Side-chain edits in a minibinder against 3-dehydroquinate dehydratase

The target was 3-dehydroquinate dehydratase from Clostridia, and the binder was a 67-residue miniprotein. All structures and outcomes here were computed, and none has been tested experimentally.

Target sequence: MKNVIIKQTILGQGMPKICAPLVETDYESLIHRAASFTGQPVDIAEWRADWFDSILEPDTLDQVLPGLESALKDIPLLFTFRTQREGGHLSASLPAYRSLAERAICSGHVHLVDLELFSGDDMIRETVDLAHRHQVSVILSNHDFAATPKEEEILRRLHHMEDLGADIAKIAVMPQSAGDVLTLLSATHKASQSLSCPLITMSMKGTGLISRLSGEVFGSCLTFGSVKEASAPGQIEVGKLKEFLTAIHENL

Starting design: MEKRYFAHRRESQGDNAYFIFDEDGNLVANFAVALDDDAEAERQLAKYGASVTPEGRAKDLREFVGV

Co-folded model of the target and the binder:
């Protein structure tokens, strides 16, 4: 397995790393929130740019990214525009989505970018090549808010992400039962044995919470937490999340 | 006081995914229905007496962050 190393963060070995999302709608609140991550157990900050009110205006990325990177200090910045089809806040055309990713990559202020698996193979290959020329790592992602696919379908999607050049392969799925959580965890373990890139996997809701804690055992390298307040029942504050991950790590 | 439920609908993976929230924004149920099966959607929503909120309430949208 190839580890992904960004600044002082190593993805793919040891304890799962903690990512915290930034969902602020304006520049001032975004920068203030990002600055508050300093001193917290946050290994990666994800800017959910689909929540930012002016994100589609031509100058917004150039105006925001320098201050955002500066506010995060040594914390790597993941740029994510999550599309509405996969749980995002704002609709964008495919050309606009591609343009945002490319501009973030070329900005010099972003360390990782999220590209959705279902955005088109040719666009993905071209954007991965661009990212690598700019020393930006690519997370290829897929989100199913309707259900948990069969194990073999989860594995096909993760392998497809690797085949497209993903540095990290990511899937999040919606459980309807504990059996669905087992399906996600089984797929994670098998993918960790067959893929050469690190994985990020999770089963959503409170039912799936165990999948956000157990990644060191099953082969998921990153988990999501919230700074200060829990965002939803299946999500934990980063301090408490670090405690759980540490307890598991110390007893392995 | 009578419990009220709110449904948020999204298209996901070729289906309509419905998310049922209580007044406090806790997700209490979810289900998926074929895009053209309005009758099944109505049957499932009726179980909760849920009002569909097309844009979603702010507190309910927390479920779509951190994934």
């Amino acid at each position: 397995m190839k580890n992904v190393i960004i600044k002082q963060t190593i993805l793919g070995q040891g304890m799962p790393k903690i990512c915290a999302p930034l969902v602020e709608t304006d520049y001032e609140s975004l920068i203030h929130r990002a600055a508050s991550f300093t001193g917290q157990p946050v290994d990666i900050a994800e800017w959910r740019a689909d929540w930012f009110d002016s994100i589609l205006e031509p100058d917004t990325l150039d105006q925001v990214l320098p201050g955002l990177e500066s506010a995060l200090k040594d914390i790597p910045l993941l740029f994510t525009f999550r599309t509405q089809r996969e749980g995002g806040h704002l609709s964008a055309s495919l050309p606009a989505y591609r343009s945002l990713a490319e501009r973030a990559i070329c900005s010099g202020h972003v360390h990782l970018v999220d590209l959705e698996l279902f955005s088109g193979d040719d666009m993905i290959r071209e954007t991965v090549d661009l990212a690598h020329r700019h020393q930006v790592s690519v997370i290829l992602s897929n989100h199913d808010f309707a259900a948990t696919p069969k194990e073999e379908e989860i594995l096909r999607r993760l392998h497809h992400m690797e085949d497209l050049g993903a540095d990290i392969a990511k899937i999040a799925v919606m459980p309807q039962s504990a059996g669905d959580v087992l399906t996600l965890l089984s797929a994670t373990h098998k993918a960790s044995q067959s893929l050469s890139c690190p994985l990020i996997t999770m089963s959503m809701k409170g039912t799936g919470l165990i999948s956000r804690l157990s990644g060191e055992v099953f082969g998921s390298c990153l988990t999501f937490g919230s700074v200060k307040e829990a965002s939803a029942p299946g999500q934990i504050e980063v301090g408490k999340l670090k405690e759980f991950l540490t307890a598991i790590h110390e007893n392995l | 006081m009578e419990k009220r439920y709110f449904a948020h609908r999204r298209e996901s993976q070729g289906d309509n995914a419905y998310f049922i929230f209580d007044e406090d924004g806790n997700l209490v149920a979810n289900f998926a229905v074929a895009l053209d099966d309005d009758a099944e959607a109505e049957r499932q929503l009726a179980k909760y007496g849920a009002s569909v909120t097309p844009e979603g309430r702010a507190k309910d949208l927390r479920e779509f962050v951190g994934v």

The starting design met the target in two regions. Along the binder's strands, F19 rested against target F145, A17 and A32 against target A146, and N30 against target M174 and K205. In its second helix and tail, L61 and V65 touched target W51, while the backbone of the last four residues hydrogen-bonded to target R48, Q235, R212 and K170. Each step was made from, and compared with, the best design so far, called the baseline. Edits always name binder residues.

1. L61M was computed to be unfavorable. Leucine in the binder's second helix had leaned on target W51, and with methionine the complex could not be modelled reliably. Leucine's compact, branched shape may suit that ring better than a flexible chain does.

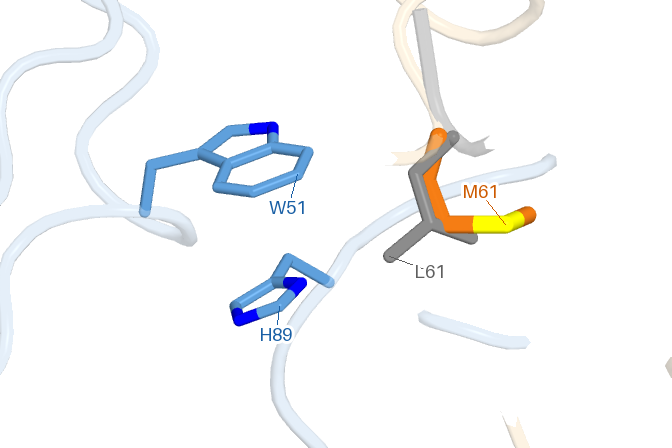
L61M is shown near target W51 and H89, with the old side chain gray, the new one orange and target residues blue. Throughout, dashed lines are the polar contacts of just the one model drawn; the discussion ignores those that don't recur across predictions.

2. F19V/F64L underperformed in silico. Both phenylalanines had touched target F145, and binder F64 also met target G87. The variant had no dependable placement. Smaller aliphatic groups plausibly covered the target's ring less well, though the effects of the two edits could not be separated.

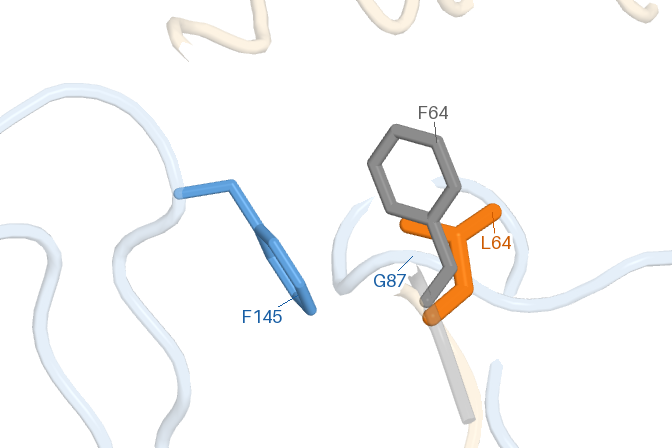
F64L is shown with target G87 and F145.

3. R10P/A17E was less likely to bind, by the model. Binder R10 had hydrogen-bonded to the backbone of target G87 and G88, and binder A17 had sat against target A146. The new binding mode was uncertain. Proline can disrupt a strand, and glutamate brings bulk and charge to a small nonpolar contact, so either could have been responsible.

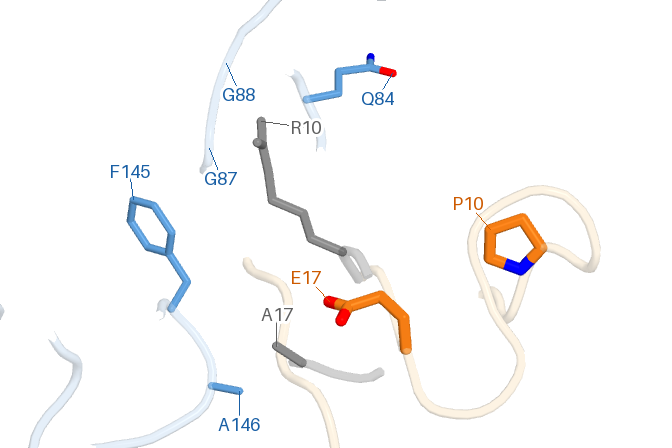
R10P/A17E is overlaid on the baseline's pose, with target Q84, G87, G88, F145 and A146.

4. E63Y was far superior by the score. Glutamate in the second helix had only grazed the target, whereas tyrosine lay against target A232 and P233 and hydrogen-bonded to the backbone of target K205. Its ring probably supplied a broad face for the nonpolar loop residues while keeping a polar tip. This variant became the baseline.

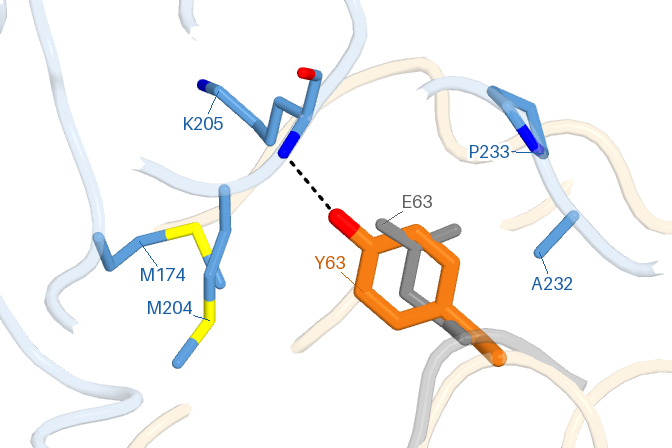
E63Y is shown among target M174, M204, K205, A232 and P233.

5. R10L/V65A was expected to be a stronger binder. In the first strand, leucine gave up arginine's hydrogen bonds to the backbone of target Q84, G87 and G88 for a hydrophobic contact with target F145. In the tail, alanine still touched target P21 but lost valine's contacts with target V23, W51 and Q235. Shedding contacts was thus compatible with a better prediction, although neither edit could be credited alone. Both were carried forward.

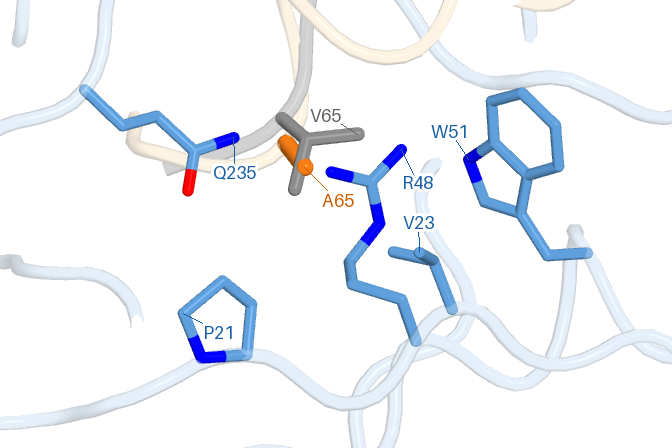
V65A is shown with target P21, V23, R48, W51 and Q235.

6. L61Y was inferior by the score. Tyrosine met target W51 as leucine had. Elsewhere, binder E11 and Q13 gained contacts around target R85, and binder A17 left target A146. The contacts did not clearly explain the result, but with both methionine and tyrosine falling short, the site appeared to prefer leucine's shape.

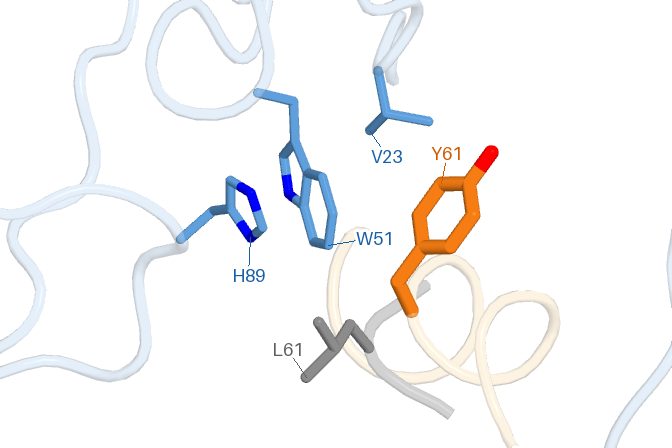
L61Y is shown beside target V23, W51 and H89.

7. Q13M/N30D outperformed the baseline in silico. Glutamine, in a binder loop, had hydrogen-bonded to target R157 and the backbone of target H143. Methionine instead reached target F118 while staying against target D144. In the third strand, aspartate formed a salt bridge with target K205 and a hydrogen bond with target Q176. Either the hydrophobic contact or the charge pairing could have helped. Binder R57 also gained a hydrogen bond to the backbone of target H89, and binder L61 settled against target G88 and H89. Both edits joined the baseline.

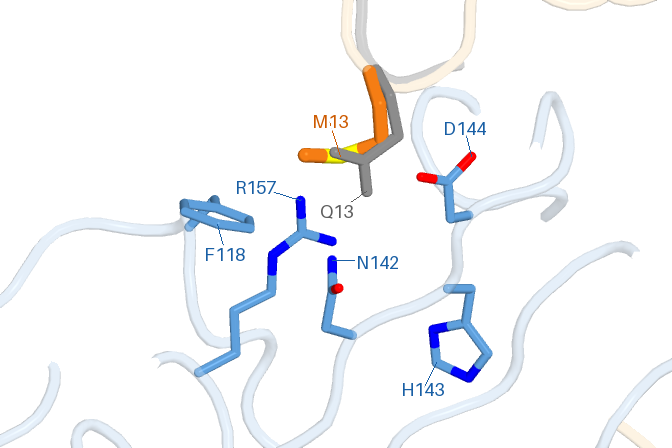
Q13M is shown with target F118, N142, H143, D144 and R157.

8. M13Q/A65V, which restored two starting residues, was computed to be strongly unfavorable. Glutamine recovered its hydrogen bonds but lost target F118. Valine again touched target P21, V23 and W51, but the backbone hydrogen bond to target R48, made by binder A65 in the baseline, passed to binder F64. This suggested that the larger side chain had reseated the tail.

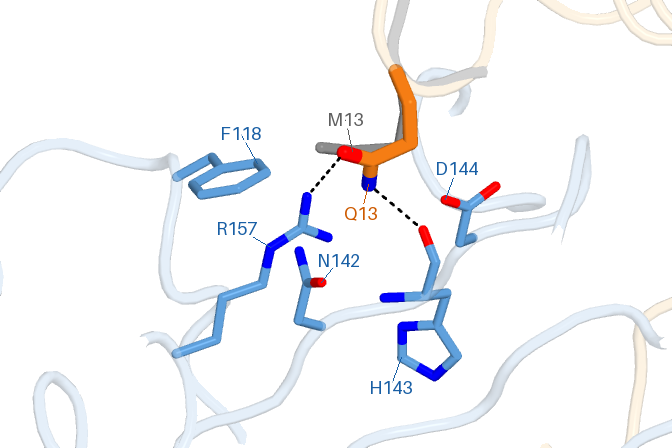
M13Q is shown with target F118, N142, H143, D144 and R157.

9. With D30N/A65V, the design was expected to be a weaker binder. Neutral asparagine hydrogen-bonded to target K205 but lacked the salt bridge and the bond to target Q176. The bond to target R48 shifted as in step 8, and binder R57 and L61 lost their contacts with the target's G88–H89 loop. Lost charge, a displaced tail or both may have mattered.

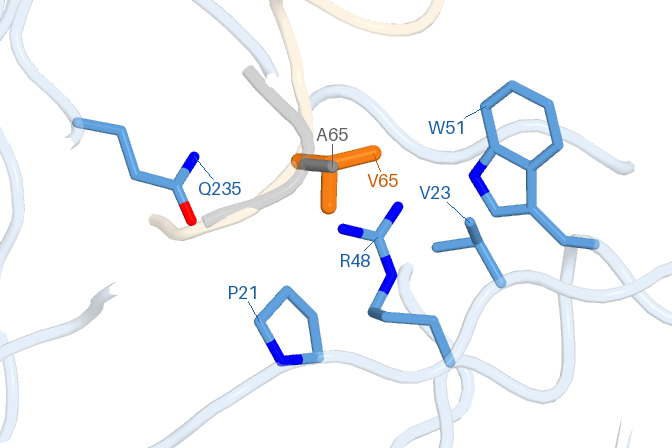
A65V is shown near target P21, V23, R48, W51 and Q235.

10. M13D/R57S was much less likely to bind, by the model. Aspartate left target F118 and D144, and its backbone paired with that of target R85. Serine made no lasting contact where arginine had reached target H89. Repulsion from target D144 may have redirected the binder's loop, and serine was probably too short to replace arginine.

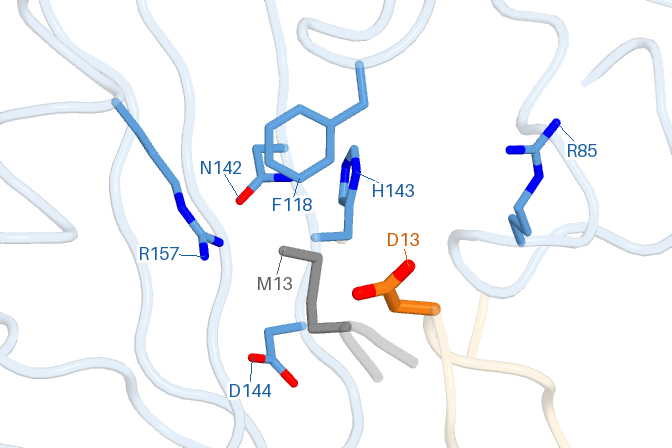
M13D is shown with target R85, F118, N142, H143, D144 and R157.

11. D30A/R62M underperformed by a wide margin in silico. Alanine only brushed target M174 and K205, with none of aspartate's polar bonds. In the helix, methionine kept the contact with target W51 and added target V23, but the backbone bond to target Q235 disappeared. The added nonpolar contact apparently did not repay these losses.

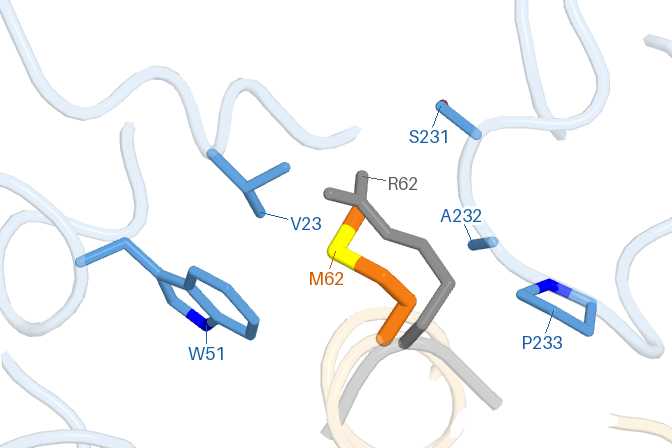
R62M is shown among target V23, W51, S231, A232 and P233.

12. By the score, D24A/F64Y was far inferior. Binder D24, in a loop, had scarcely reached target P233, and alanine had no consistent partner. Binder F64 had nestled among target F145, M174 and M204, whereas tyrosine lost both methionines. A hydroxyl may be poorly tolerated in that hydrophobic site, though D24A could also have contributed.

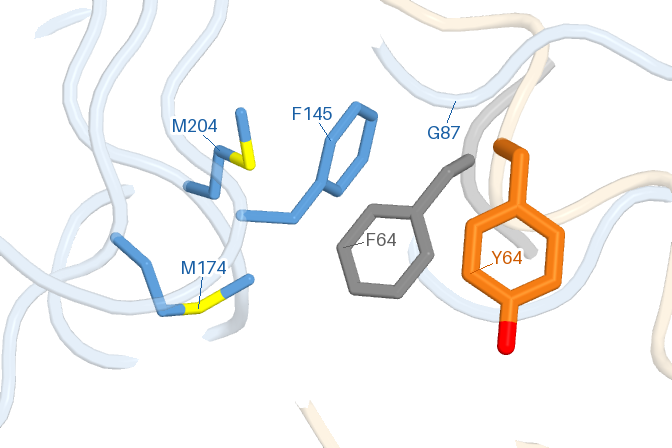
F64Y is shown with target G87, F145, M174 and M204.

13. D24P/D30N was expected to be a much weaker binder. Proline made no stable target contact. Asparagine touched target M174 and hydrogen-bonded to target K205, again without the salt bridge or the bond to target Q176. Besides the missing charge, proline may have strained the binder's loop, which interface contacts would not reveal.

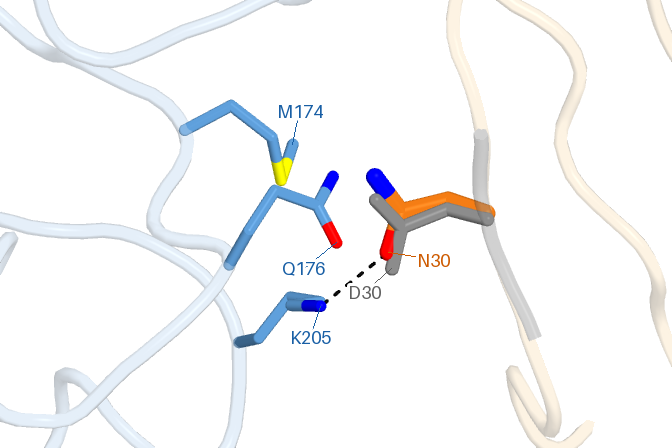
D30N is shown beside target M174, Q176 and K205.

14. D30Y/A65W was computed to be highly unfavorable. Tyrosine spread across target A146, M174 and Q176 and hydrogen-bonded to target Q176 and the backbone of target P175, but it left target K205. Tryptophan met target V23 and W51 without alanine's backbone bond to target R48. Added bulk seemed a poor exchange for those specific interactions.

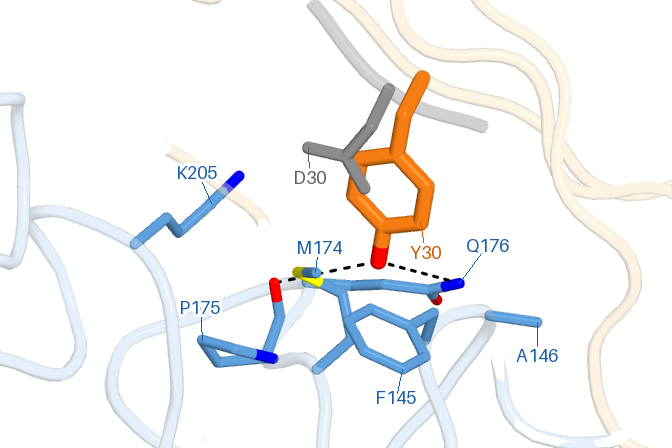
D30Y is shown with target F145, A146, M174, P175, Q176 and K205.

15. The model rated F19I/A65I far less likely to bind. Binder I19 hardly reached target F145 and M174, which phenylalanine had covered. Binder I65 behaved like valine, touching target P21, V23 and W51 while the bond to target R48 moved to binder F64. The helix again lost contacts with the target's G88–H89 loop, suggesting a change in fit beyond the edited sites.

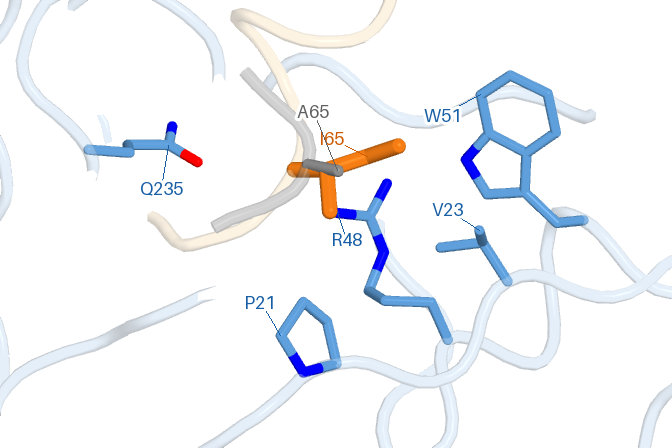
A65I is shown near target P21, V23, R48, W51 and Q235.

The best design came from step 7. It carried R10L/Q13M/N30D/E63Y/V65A, was far superior to the start by the score, and had a confidently predicted interface.

Final design: MEKRYFAHRLESMGDNAYFIFDEDGNLVADFAVALDDDAEAERQLAKYGASVTPEGRAKDLRYFAGV

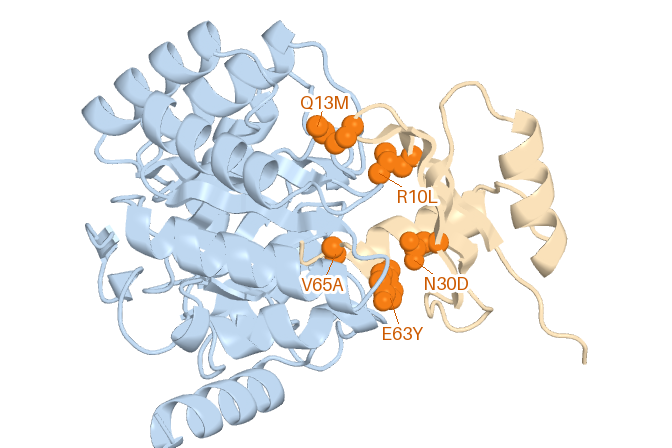
The whole final complex is shown with the target pale blue, the binder pale orange and the side chains that differ from the start as orange spheres.

Against this target, the predictions favored tyrosine at binder position 63, beside target K205 and P233, the only gain traced to a single edit. They also favored leucine at 61 against target W51. Paired edits gave less direct support for leucine at 10 and phenylalanines at 19 and 64 around target F145, methionine at 13 against target F118, aspartate at 30 opposite target K205, and arginine at 57 reaching target H89. In the tail they preferred a small alanine at 65, with the binder's backbone bonded to target R48, R212 and K170. Designs to avoid, by these predictions, included those with methionine or tyrosine at 61, a larger residue at 65, no negative charge at 30, a polar residue at 13, or a replacement for either interface phenylalanine.